# Reading a Nanobody Interface with an Iron-Sulfur Cluster Biosynthesis Protein

The target is an iron-sulfur cluster biosynthesis protein from Actinomycetes, possibly a single domain of it. The site spans a helix, neighboring strands and adjoining loops. All structures and binding effects here come from computation, not measurement.

Target sequence: MLVLTPAAVEAVRAVTSAPNIPESAGLRIGSSGDGQGTLQLSAAEQPSEGDQVVEGEGARVFLEPRVADFLDNKTLDVQLDEQGTAHFLLLDQA

Starting nanobody: QVQLQESGGGLVQPGGSLRLSCAASGFYSPFFVDSWVRQAPGEGREWVSRIIGREGTTYYADSVKGRFTIARDNVKNTLYLLMDSLKSDDTAVYYCARVLYVAGLPPVPETWGQGTQVTVSS

The predicted pose of the binder on its target:
């Protein structure tokens, strides 16, 4: 199962904290569809049909079925660059 | 839901000082970029200062560098702007803003306060 670092939890909660965002909202991770295994992020108000839901500490992450198995042994982390932009990254679980 | 509320504006003489506060409701995140922006009468909005990250790295516009100090209390979820050596050119409505930038996502709508008036007049 995908695991979130404490930093990733904070970042996902921030993504879904905007005004008028429903409590069901989360960060969605899907495939870009380019055949290269590239992942795509989006903010979603609710999971799509068939999404795996990873939830904890007020953070919700929705995993598209095509990528869920790939992410099962990953840790979602995040880093902040010098301009203040958050960059999500994947790490292997130990 | 996050809301921002500014306070601390007022009338001050040239060379004077003011401290603006911006209280945020909701939770604090180190991924929020908090900033001060001002708008003088008849002019567009001018970026003044911002603070980034948990360690609180600060940035200033050249027009205020050395005179203004941005600070943040993460426990109280409050942003400050300490303004020293005020000039008539600093007269404006001052807004605080909170934004989140995430690579690969569209910009999340910015959160803005209502503004607080600062007037520097002899």
């Amino acid at each position: 199962m995908l695991v979130l670092t404490p930093a990733a939890v904070e970042a996902v909660r921030a993504v879904t904290s905007a005004p008028n965002i429903p409590e069901s909202a989360g960060l969605r991770i899907g495939s870009s569809g380019d055949g290269q295994g590239t992942l795509q992020l989006s903010a979603a108000e609710q999971p799509s049909e068939g999404d795996q839901v990873v939830e904890g500490e007020g953070a919700r992450v929705f995993l598209e079925p095509r990528v869920a198995d790939f992410l099962d042994n990953k840790t979602l982390d995040v880093q902040l660059d010098e301009q203040g932009t958050a960059h999500f990254l994947l790490l292997d679980q130990a | 839901q996050v809301q921002l509320q500014e306070s601390g504006g007022g009338l001050v003489q040239p060379g004077g000082s003011l401290r603006l506060s911006c209280a945020a409701s909701g939770f604090y995140s180190p991924f929020f970029v908090d900033s001060w922006v001002r708008q003088a009468p008849g002019e567009g909005r001018e970026w003044v200062s911002r603070i980034i990250g948990r360690e609180g790295t600060t940035y200033y516009a050249d027009s205020v560098k050395g005179r203004f100090t941005i600070a943040r209390d993460n426990v109280k979820n409050t942003l400050y702007l300490l303004m020293d050596s005020l000039k008539s050119d600093d007269t404006a409505v001052y807004y605080c803003a909170r934004v989140l930038y995430v690579a690969g996502l569209p910009p999340v709508p910015e959160t803005w306060g209502q503004g607080t008036q600062v007037t520097v007049s002899s």

Numbering runs sequentially along each chain, without an antibody scheme. Every change is made in the binder, and each round modifies the incumbent, the best design so far.

## The helix face and neighboring strands

Round 1 makes F31K and Y101F. Binder F31 nestles against target A7, E10, A11, V78, L80 and A86, while binder Y101 rests on target T85 and pairs backbones with A86. Does predicted binding match, exceed or fall short of the incumbent's?

It falls far short, with no reliable pose. Burying lysine's charge in a mostly nonpolar patch is a plausible cause, though Y101F may contribute.

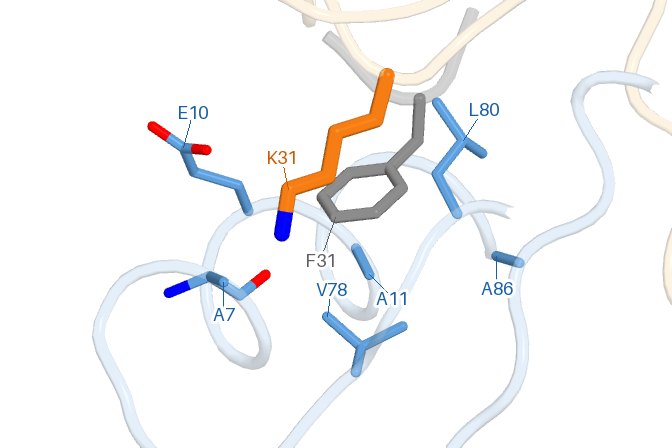
F31K is overlaid on the earlier pose, with the old side chain gray, the new one orange, and target residues including A11, V78 and L80 blue. Here and below, any dashes link polar atoms that lie close in one sampled model; some don't hold up in repeat predictions, and the text doesn't count them.

Round 2 makes G53M and L105F. Binder G53 grazes target L80, and binder L105 lies against target V15, L27, L41 and S42. Does the variant gain or lose affinity?

It loses heavily in the prediction and cannot be placed with confidence. A rigid ring may fit poorly at 105, but neither change is tested alone.

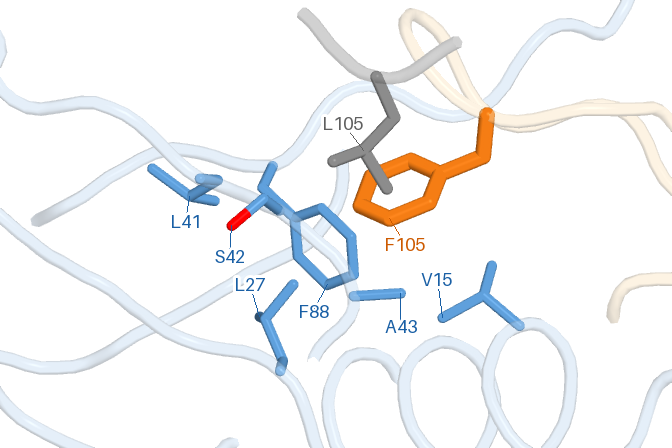
L105F is shown with target V15, L27, L41 and S42.

Round 3 pairs F27W with L105A. Binder F27 touches target R13, A14 and S17, and binder L105 occupies the patch around target L41. Is this a tighter or looser binder?

Much looser, by prediction, and its pose is uncertain. Alanine may leave a gap, or tryptophan may crowd the helix.

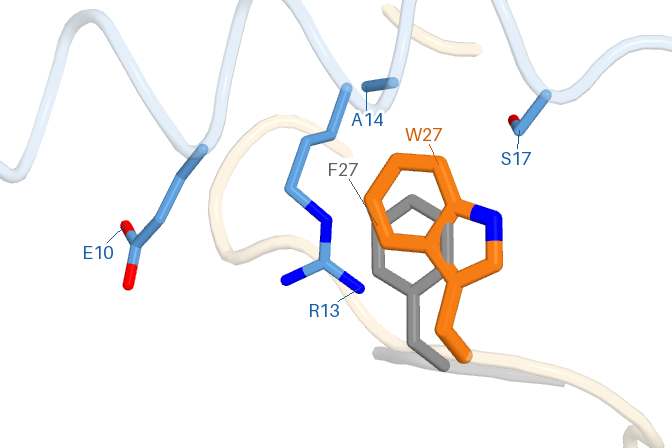
F27W is overlaid on the earlier pose beside target R13, A14 and S17.

Round 4 makes S29V and L100R. Binder S29 brushes target E10 and A14, while binder L100 covers target A14 and V15. What do the changes do to affinity?

They lower predicted affinity sharply, and no dependable pose emerges. Arginine probably suits those nonpolar helix residues poorly, though valine may share the blame.

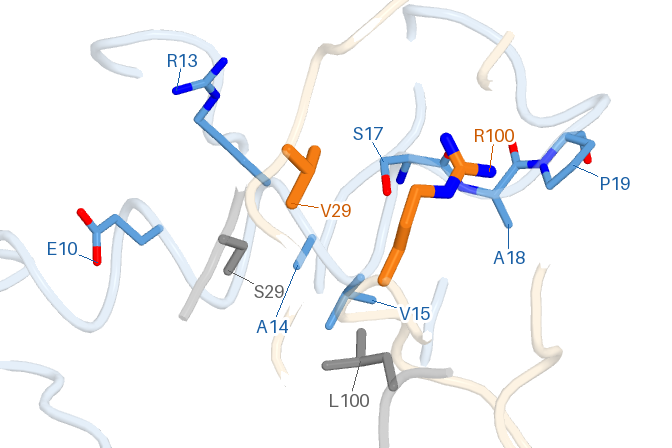
L100R and S29V are overlaid on the earlier pose near target E10, A14 and V15.

Round 5 makes I52T and Y101I, where the old side chains rest on target G84 and T85, respectively. Is it true that recognition would suffer?

True: modelled recognition suffers badly, with no trustworthy pose. Smaller side chains may cover this strand less well.

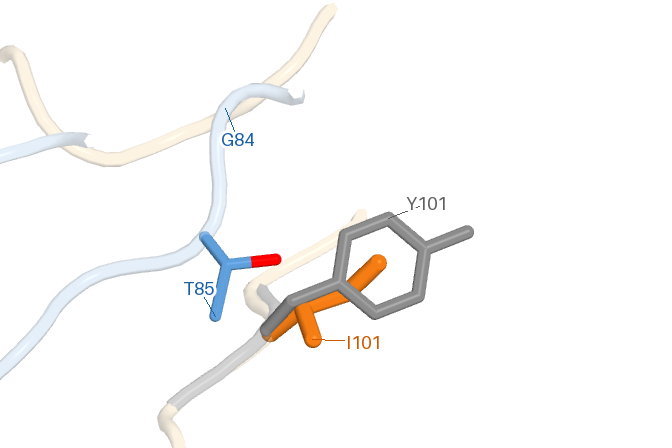
Y101I is shown with target G84 and T85.

Round 6 makes S29E and G104Y. Binder S29 skims target E10 and A14, and binder G104 just reaches target L41. Does binding respond at all?

Yes, it is predicted to weaken greatly, leaving the pose unresolved. Glutamate might repel target E10, or tyrosine might not fit where glycine does.

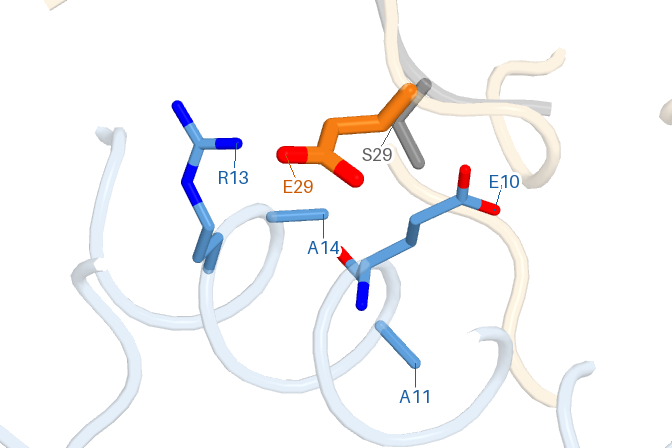
S29E is overlaid on the earlier pose near target E10 and A14.

Round 7 makes F31H and A103Y. Binder F31 sits between the target's helix and strands, while binder A103 pairs backbones with target A86 and touches H87. Does the variant retain, exceed or fall short of the incumbent's binding?

Computed binding falls far short, without a credible pose. Histidine may be too polar, or tyrosine too large.

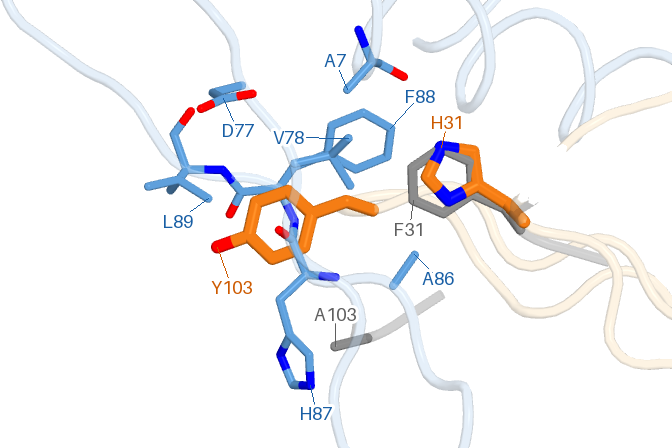
F31H and A103Y are overlaid on the earlier pose near target V78, A86 and H87.

Round 8 makes F31L and I52Y. Binder F31 fills the patch around target A11 and V78, and binder I52 meets target G84. Is affinity gained or lost?

A large loss is predicted, and no pose is convincing. Leucine may underfill the patch, or tyrosine may crowd the strand.

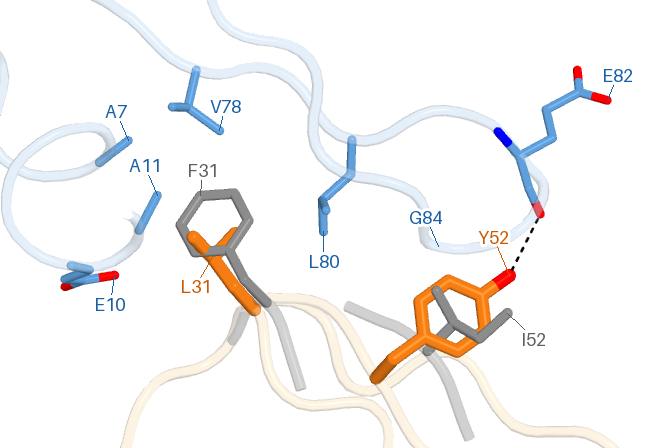
F31L and I52Y are shown with target A11, V78, L80 and G84.

## The helix end and the strand edge

Round 9 makes F27E and L105M. Binder F27 lies along target R13, A14 and S17, and binder L105 contacts target V15, L27, L41 and S42. Is binding tighter or looser?

Tighter, in the prediction, and this variant becomes the incumbent. Binder E27 forms a salt bridge with target R13, while binder M105 touches target V15, L41 and S42. Charge pairing, methionine's flexibility or both may help.

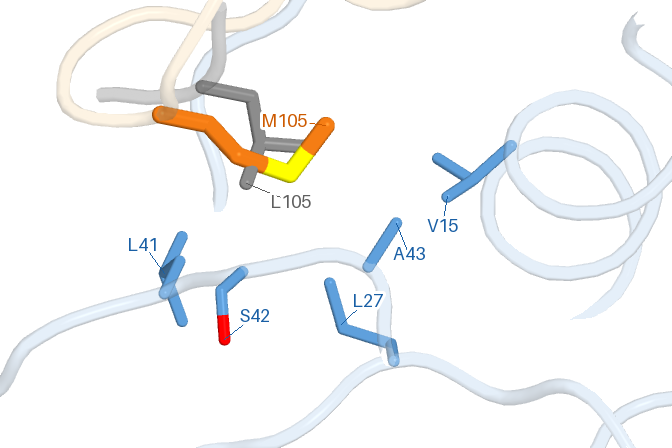
L105M is shown with target V15, L41 and S42.

Round 10 makes Y59R and P109N. Binder Y59 hydrogen-bonds to the backbone of target E82, and binder P109 grazes target A18 and P19. What happens to affinity?

Predicted affinity rises, and both changes carry forward. Binder R59 hardly reaches target E82, but binder N109 hydrogen-bonds to the backbone of target A14 and V15. Binder M105 adds contacts with target L27 and A43, and binder V108 with target V15. Satisfying backbone groups at the helix end may outweigh the lost bond.

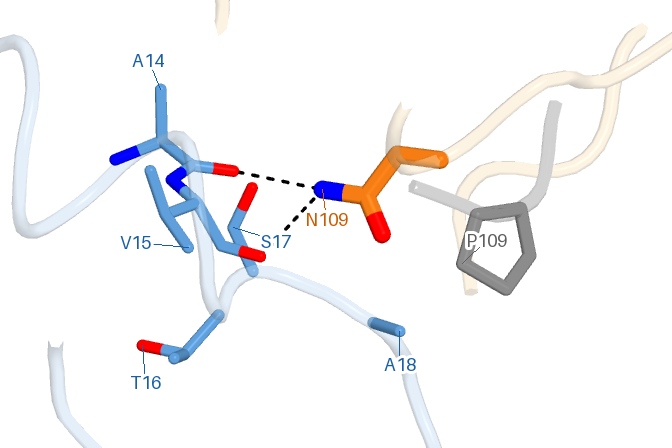
P109N is shown with target A14, V15 and A18.

Round 11 makes L100F and Y101G. Binder L100 covers target A14 and V15, while binder Y101 engages target T85 and A86. Is it true that recognition would be impaired?

True, and severely in the model, which yields no secure pose. Phenylalanine may crowd the helix, while glycine may slacken the binder's loop.

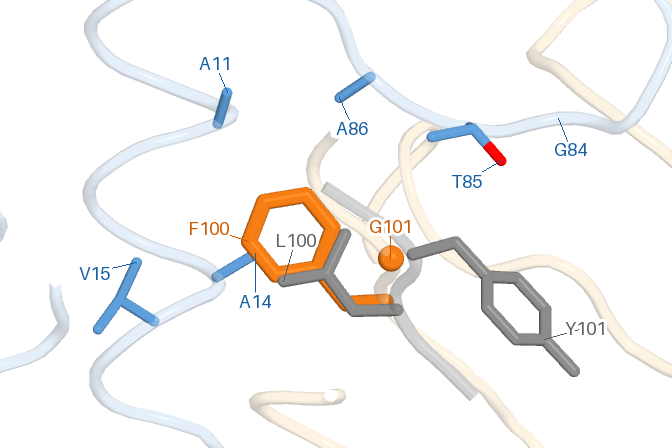
L100F and Y101G are shown with target A14, V15 and T85.

Round 12 makes R50Y and V102M. Binder R50 brushes target Q83, and binder V102 leans on target F88. Do the changes affect binding at all?

Yes, expected binding weakens drastically. With no reliable pose, contacts cannot show why.

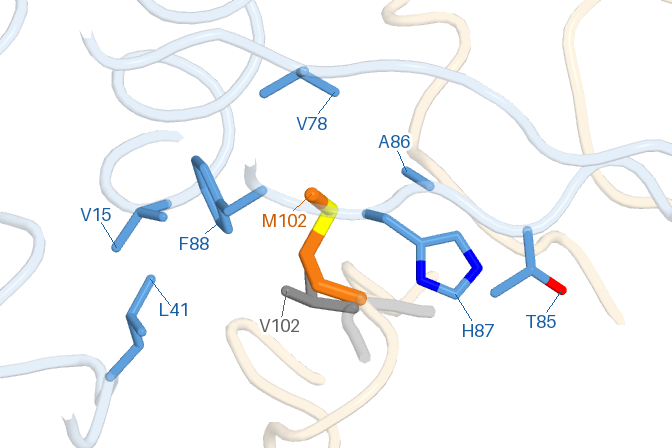
V102M is shown with target V15, L41 and F88.

## The strand turn and its surroundings

Round 13 makes G53K and V108L. Binder G53 scarcely meets target L80, and binder V108 rests on target V15. Does binding match, exceed or fall short of the incumbent's?

It exceeds it, by prediction, giving a new incumbent. Binder K53 lies against target L80 and forms a salt bridge with E82, while binder L108 keeps the contact with target V15. Lysine's nonpolar stem and charged tip plausibly suit this spot, though leucine may also help.

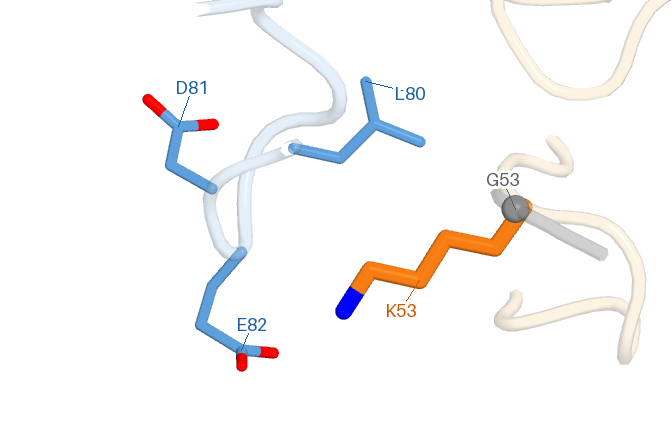
G53K is shown with target L80, D81 and E82.

Round 14 makes I52H and N109S. Binder I52 touches target G84, and binder N109 bonds to the backbone of target A14 and V15 and touches A18. Does the variant gain or lose affinity?

It loses much of its predicted affinity. Binder S109 keeps the bonds but gives up target A18. Binder H52 bonds to the backbone of target E82 and touches Q83 and G84. Binder Q1 gains a bond to target I21, and binder V2 and F32 engage target S17. These mostly added contacts do not explain the loss.

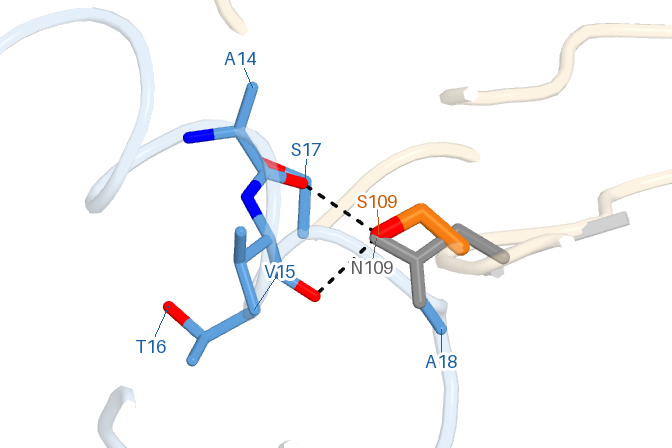
N109S is shown with target A14, V15 and A18.

Round 15 makes Y101R and N109F. Binder Y101 engages target T85 and A86, and binder N109 holds the target's helix end. Is the variant tighter or looser?

Far looser, as modelled. Binder R101 still pairs with target A86 but loses T85, while binder F109 touches target A18 and P19 without hydrogen-bonding to the helix. Either loss could matter.

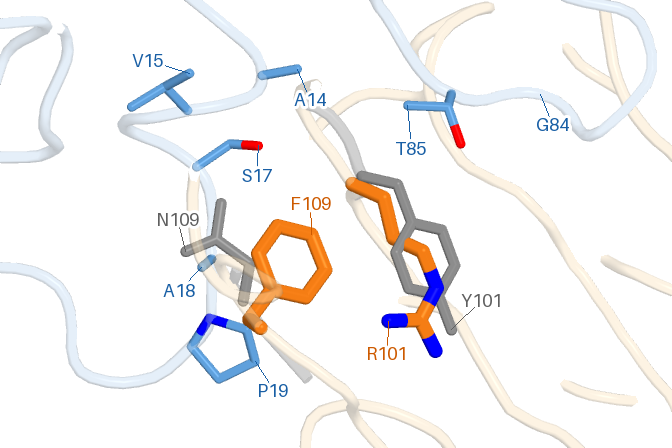
N109F and Y101R are shown with target A18, P19 and T85.

Round 16 makes Y101G and V102I, where the old side chains lie on target T85 and F88, respectively. What does this do to affinity?

It lowers computed affinity steeply. Binder I102 still meets target F88, and binder G101 keeps the backbone bond to target A86 but leaves T85 uncovered. That bond alone may be insufficient.

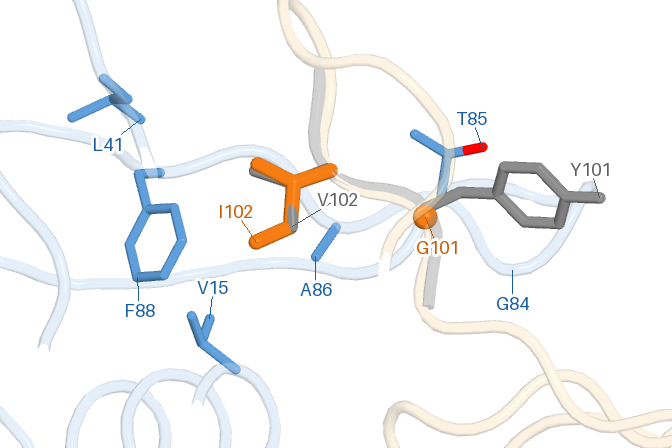
V102I and Y101G are shown with target T85, A86 and F88.

Round 17 makes I52T and Y101N, replacing the side chains on target G84 and T85. Is it true that recognition would worsen?

True, predicted recognition worsens greatly. Both new residues keep their predecessors' contacts, but binder F31 trades target A86 for A7, and binder R54 loses its salt bridge to target E10. The smaller, polar side chains may let the binder shift.

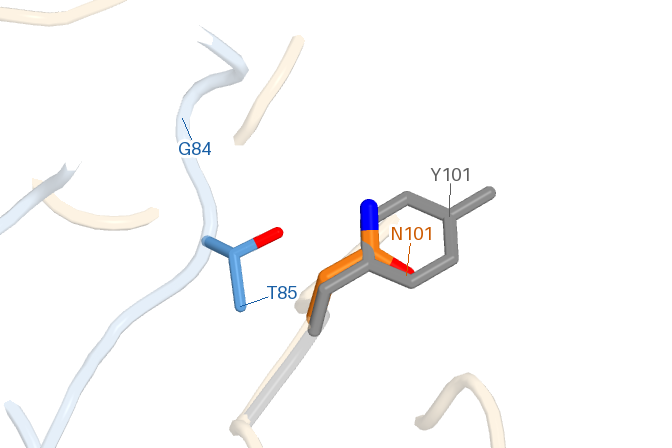
Y101N is shown with target G84 and T85.

## The whole interface

The best design is the round 13 variant, carrying F27E, G53K, Y59R, L105M, V108L and P109N. Its predicted binding is far better than the start's, and its interface is modelled confidently.

Final sequence: QVQLQESGGGLVQPGGSLRLSCAASGEYSPFFVDSWVRQAPGEGREWVSRIIKREGTTRYADSVKGRFTIARDNVKNTLYLLMDSLKSDDTAVYYCARVLYVAGMPPLNETWGQGTQVTVSS

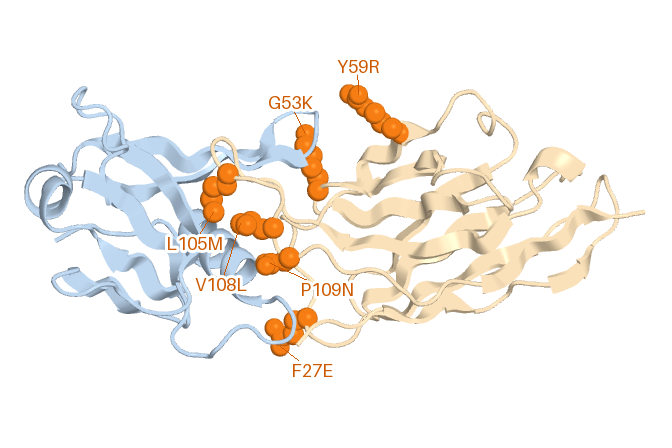
The final complex shows the target in pale blue, the binder in pale orange and the side chains that differ from the start as orange spheres.

Because changes come in pairs, single-position preferences remain inferences. The predictions favor a largely nonpolar binder core: F31 between helix and strands, I52 on target G84, L100 and L108 on target V15, V102 on target F88, and flexible M105 near target L41. Binder Y101 and A103 pair backbones with target A86, with the tyrosine covering target T85.

Around that core, they favor matched polar groups: binder K53 and R54 opposite target E82 and E10, and binder N109 at the helix end. Binder E27 is less certain, since its salt bridge is not among the final contacts. The predictions disfavor every variant that replaces binder F31, I52, L100, Y101, V102 or N109, as well as those placing a ring or a tiny side chain at 105.